User: The target is the dinitrogenase iron-molybdenum cofactor biosynthesis domain-containing protein from Propionispora.

Target sequence: MPFRVAVASDDGRLINRHFAKTEQFWIFKLVDGRFYLDEVRDVQPVAYDNHQEKLLRIVEGIEDCGMAVASEIGPGAAVIMGQKGMEPFVTGDTVEEALARIAWRQQKNYIAMHAEKRARQNCIRIFK

Starting binder: QEEESFEERMLKKKEKAHQKVAKKKEKEYKKASEKEKKKIKKEFKKNTEKFIEIVRKFLSLLQ

Here is the predicted structure of the unmutated complex.
Amino acid sequence: MPFRVAVASDDGRLINRHFAKTEQFWIFKLVDGRFYLDEVRDVQPVAYDNHQEKLLRIVEGIEDCGMAVASEIGPGAAVIMGQKGMEPFVTGDTVEEALARIAWRQQKNYIAMHAEKRARQNCIRIFK
Amino acid sequence: QEEESFEERMLKKKEKAHQKVAKKKEKEYKKASEKEKKKIKKEFKKNTEKFIEIVRKFLSLLQ
Repeated sequence: MPFRVAVASDDGRLINRHFAKTEQFWIFKLVDGRFYLDEVRDVQPVAYDNHQEKLLRIVEGIEDCGMAVASEIGPGAAVIMGQKGMEPFVTGDTVEEALARIAWRQQKNYIAMHAEKRARQNCIRIFK
Repeated sequence: QEEESFEERMLKKKEKAHQKVAKKKEKEYKKASEKEKKKIKKEFKKNTEKFIEIVRKFLSLLQ
């Protein structure tokens, strides 16, 4: 399953929206070390009893993503993201700049995960 | 095209060393008595855990 990033943006070029106020998320997926736009996902207008439920519903709408990128992410949203295994990423960079840095980091994670997997598989192979 | 970092080159070097040990231990294991097989398994598992610690340290540098 490709790593996906939800970006809070008005135009898909600038990271210019607060997580809780964005009207849409630009969903990118990581393929072969590069991000590609997958879809633009509208945030449903929220008429909820409280702010906590609003934040939960926003995070649920992007729970297929491993990371959410915005110009600001409040502590309440960050806690909910952490509970769902989603990383908050706050930046004032352009979308292109931010995605390049994220892709670089994810490539290194991929390299490390597979090196560990190969090492553990050597033990299984040799001693079976 | 991203330039390969020093840390990335070091990880590749350490993995090559671990793979050489794996090949050596595999040959030794095939020829070993049952008594020696237990020793070889224990020694290689320790070597593998040390390599995995190096991988985990590499990951920590990305955060």

Advisor: All structures and binding effects here are computed, not measured.

User: What do binder edits E to L at position 15 and L to M at 62 do?

Advisor: They are strongly disfavored by the calculation. Binder E15 starts with a salt bridge to target R118, which leucine cannot form, and L62 lies against target W104, R105, K108 and N109. The edited binder has no reliable placement, so its contacts are unknown.

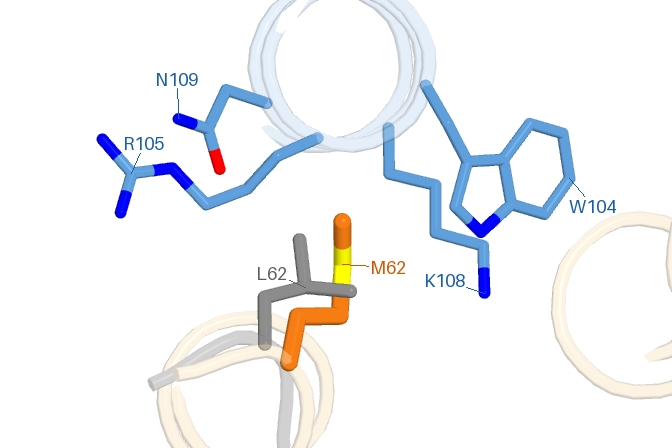
L to M at 62 beside target W104, R105, K108 and N109, with the old side chain gray, the new orange and target residues blue. Each close-up shows one of several predicted models, with close polar atoms joined by dashes; only those that persist from model to model count as bonds in the text.

User: And L to F at 11 with K to R at 41?

Advisor: Predicted affinity is essentially unchanged. The larger F11 rests on target I111 and A115, where leucine only grazes I111, but binder H18 leaves target A119. R41, like lysine, meets target F127. The starting design stays.

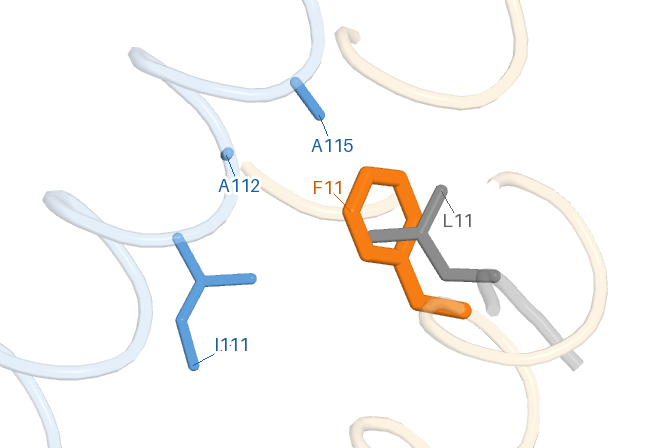
L to F at 11 near target I111, A112 and A115.

User: What about F to W at 51 and I to K at 52?

Advisor: This is expected to be a much weaker binder, with no dependable pose. Tryptophan may be too bulky where phenylalanine meets target A115 and A119, and lysine brings positive charge near target R120.

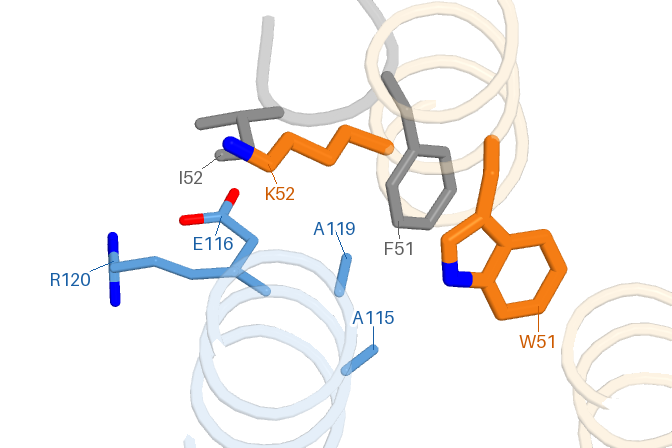
F to W at 51 and I to K at 52 by target A115, E116, A119 and R120.

User: H to I at 18 and Q to H at 19?

Advisor: The prediction is about level, so neither is kept. Position 18 loses target A119 and position 19 its hydrogen bond to target N122, while binder L11 gains target A112. The lost contacts seem dispensable.

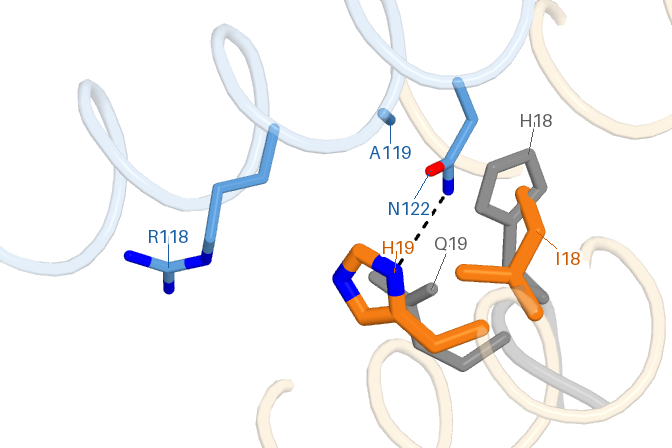
H to I at 18 and Q to H at 19 near target R118, A119 and N122.

User: R to N at 56 and L to F at 59?

Advisor: They come out behind in the prediction, and the pose is uncertain. Asparagine cannot keep R56's salt bridge to target E116, and phenylalanine may crowd target N109 and A112, where leucine fits.

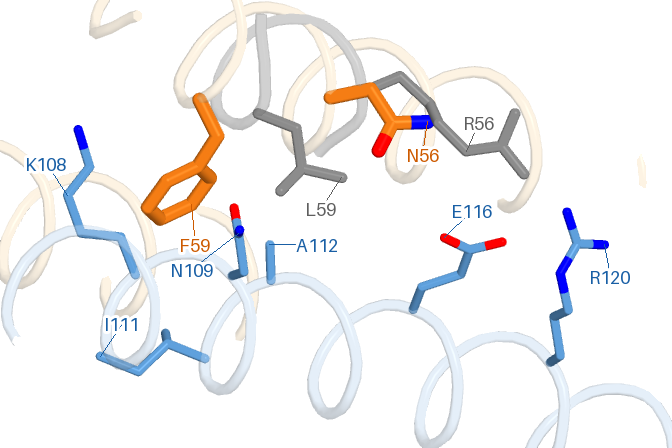
R to N at 56 and L to F at 59 by target N109, A112, E116 and R120.

User: E to R at 4 and Q to V at 63?

Advisor: This step is favored by the calculation and becomes the running best. Neither original residue holds the target steadily, nor does V63, but R4 lies against target W104, plausibly because arginine suits aromatic rings. Binder F58 trades target A112 for W104, I111 and a backbone hydrogen bond to K108.

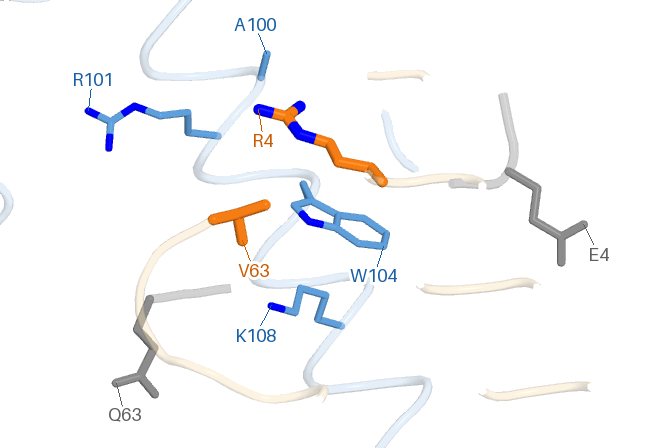
E to R at 4 and Q to V at 63 near target W104 and K108, with the old binder overlaid on the new pose.

User: Next, E to W at 15 and S to Y at 60?

Advisor: These are expected to reduce affinity sharply, and no trustworthy pose emerges. S60 has no stable target contact to lose, whereas replacing E15 again sacrifices the bridge to target R118, a possible cause.

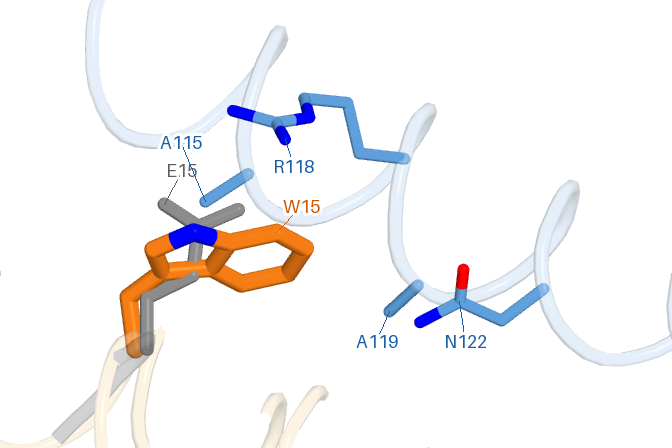
E to W at 15 by target A115, R118, A119 and N122.

User: K to L at 45 and L to S at 61?

Advisor: The pair comes out ahead in the prediction and is carried forward. Leucine at 45 settles onto target C123 and F127, a hydrophobic patch that lysine only brushes. In the binder's tail, previously unengaged position 61 makes a backbone hydrogen bond to target K108 as F58 loses its own, and V63 gains one to target W104. Either edit could be responsible.

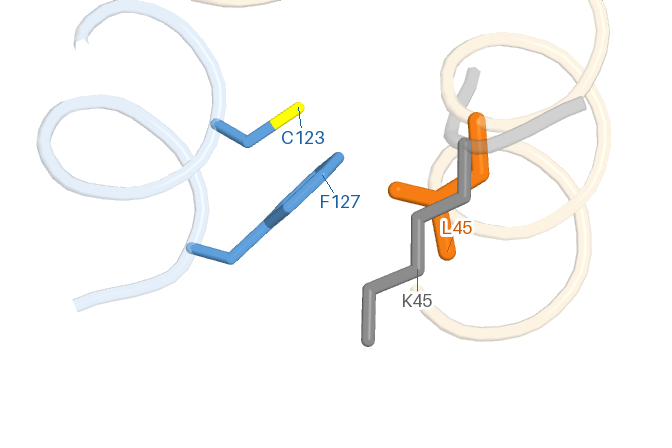
K to L at 45 against target C123 and F127.

User: E to L at 8 and L to Q at 59?

Advisor: This is expected to be a stronger binder, making it the new running best. Q59 stays against target N109 and A112, lets go of K108 and adds a hydrogen bond to N109, which leucine's side chain cannot offer. Position 8 loses target I111 but keeps W104, whose ring may prefer leucine to glutamate.

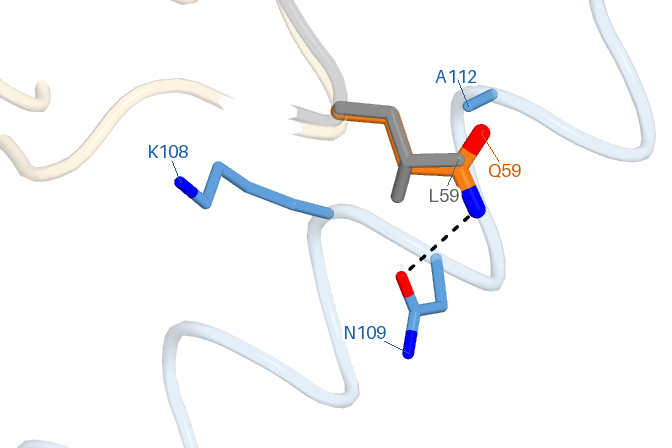
L to Q at 59 beside target K108, N109 and A112.

User: R to L at 4 and E to Y at 15?

Advisor: The calculation disfavors them. L4 still touches target W104, though binder F58 no longer does. Y15 rests on target A115 and R118 without the salt bridge, and new polar contacts with target K108 apparently fail to compensate.

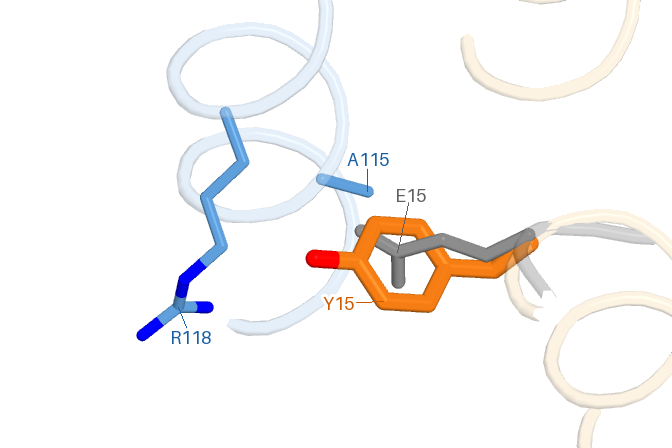
E to Y at 15 against target A115 and R118.

User: K to Y at 41 and V to M at 55?

Advisor: They fall far behind in the prediction. Y41 keeps target F127 and M55 keeps target A112 and A115, but binder L45 loses F127, and binder F58 loses target W104 and I111. The larger side chains may push their neighbors away.

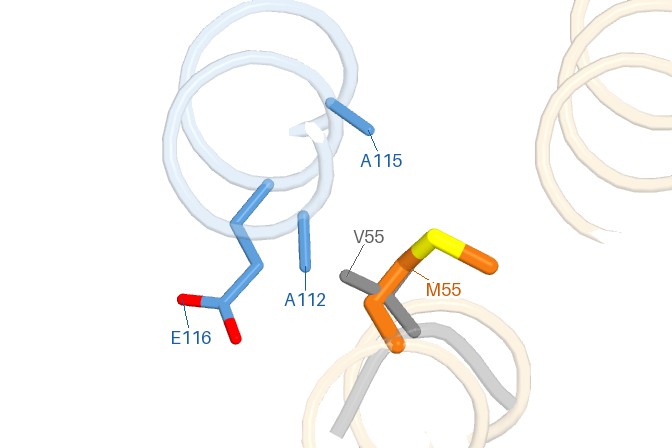
V to M at 55 by target A112, A115 and E116.

User: Y to M at 29 and L to Y at 62?

Advisor: Little change in affinity is expected, and the running best stands. M29 gives up tyrosine's packing on target I126 and F127, only skimming I126, while position 62 still just grazes target K108. New contacts from binder H18 to target N122 and binder S61 to K108 may offset the loss.

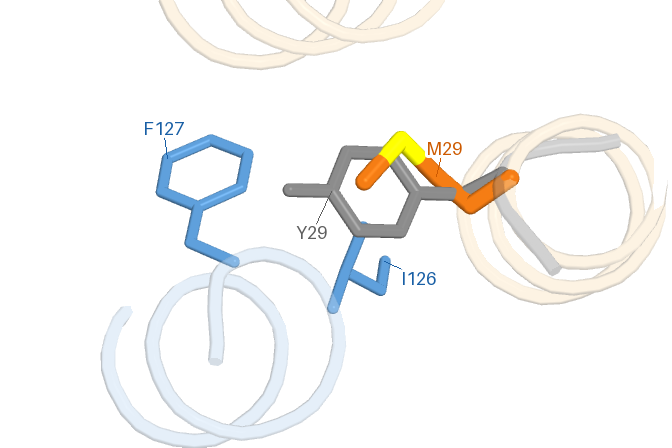
Y to M at 29 near target I126 and F127.

User: R to L at 4, now with E to Q at 15?

Advisor: This is expected to be a weaker binder. Glutamine resembles glutamate without the charge, and hardly reaches target A115 or R118. L4 keeps target W104, but binder F58 and V63 lose it. With the same edit at 4 in both this and the tyrosine step, the cost cannot be pinned on position 15.

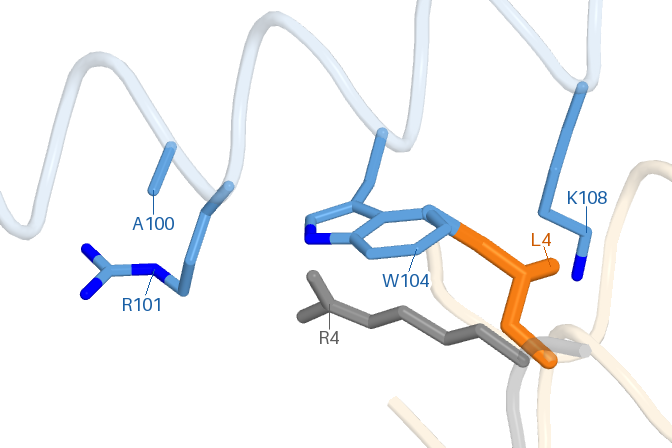
R to L at 4 near target A100, R101, W104 and K108.

User: E to Y at 26 and I to H at 52?

Advisor: They are expected to reduce affinity. Y26 lies on target R125 and I126 but forfeits the salt bridge to R125. H52 gains a hydrogen bond to target E116 while leaving R120, and binder Y29 and F44 slip off target F127.

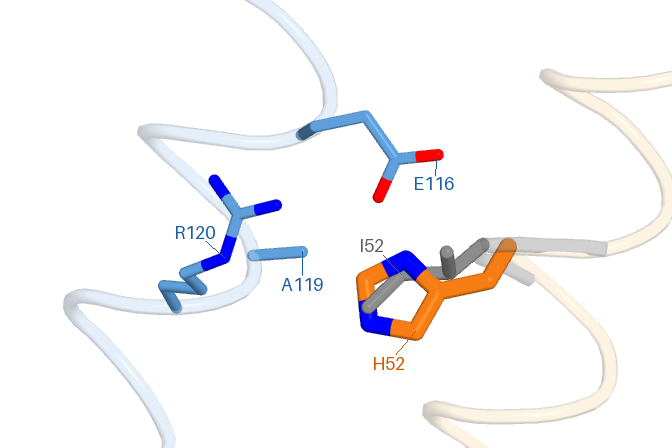
I to H at 52 by target E116, A119 and R120.

User: E to R at 26 and F to H at 58?

Advisor: The calculation strongly disfavors this step. R26 faces target R125 with the same charge, probably turning attraction into repulsion. The smaller, more polar H58 makes a backbone hydrogen bond to target K108 but loses phenylalanine's packing on W104, K108 and I111. Binder Q59, S61 and V63 also lose their hydrogen bonds to the target.

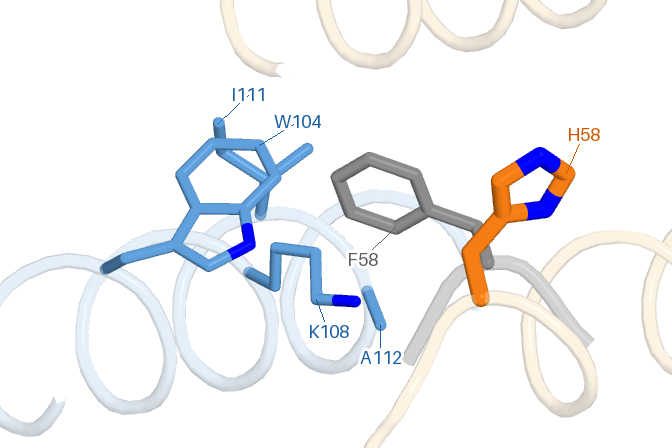
F to H at 58 near target W104, K108, I111 and A112.

User: R to W at 4 and I to M at 52?

Advisor: These come out behind in the prediction. W4 fails to hold target W104, and M52 keeps target E116 but not R120. Binder T48 loses target A119 and C123, and binder R56 its bridge to E116, suggesting that the second helix sits less snugly.

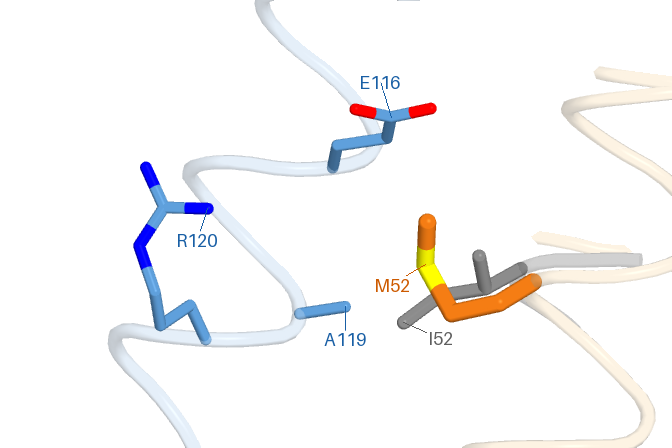
I to M at 52 beside target E116, A119 and R120.

User: Which design is best overall?

Advisor: The one carrying R4, L8, L45, Q59, S61 and V63. It is expected to be a much stronger binder than the start, and its interface is modelled with confidence.

Final binder: QEERSFELRMLKKKEKAHQKVAKKKEKEYKKASEKEKKKIKKEFLKNTEKFIEIVRKFQSSLV

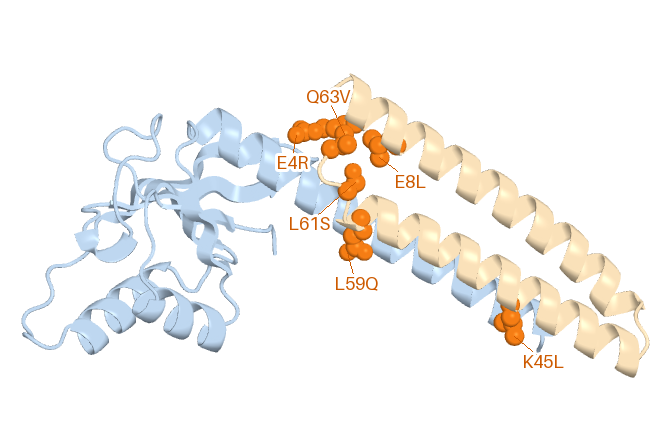
The final complex, with the target pale blue, the binder pale orange and side chains differing from the start as orange spheres.

User: What does this target want from a binder?

Advisor: The predictions favor hydrophobic cover along its helical face: binder F44 and L45 on target C123 and F127, binder T48, F51, I52 and V55 along target A112 to C123, and binder R4, L8 and F58 around target W104. They also favor acidic residues at binder 15 and 26 opposite target R118 and R125, a basic one at 56 opposite target E116, and an amide at 59 for target N109. Binder positions 18, 19, 29 and 62 look more tolerant.

The predictions argue against losing those salt bridges, placing positive charge opposite target arginines, replacing binder R4, I52 or F58, and enlarging binder 51 or 55 over the target's alanines. Since every step pairs edits, each single-position preference remains an inference.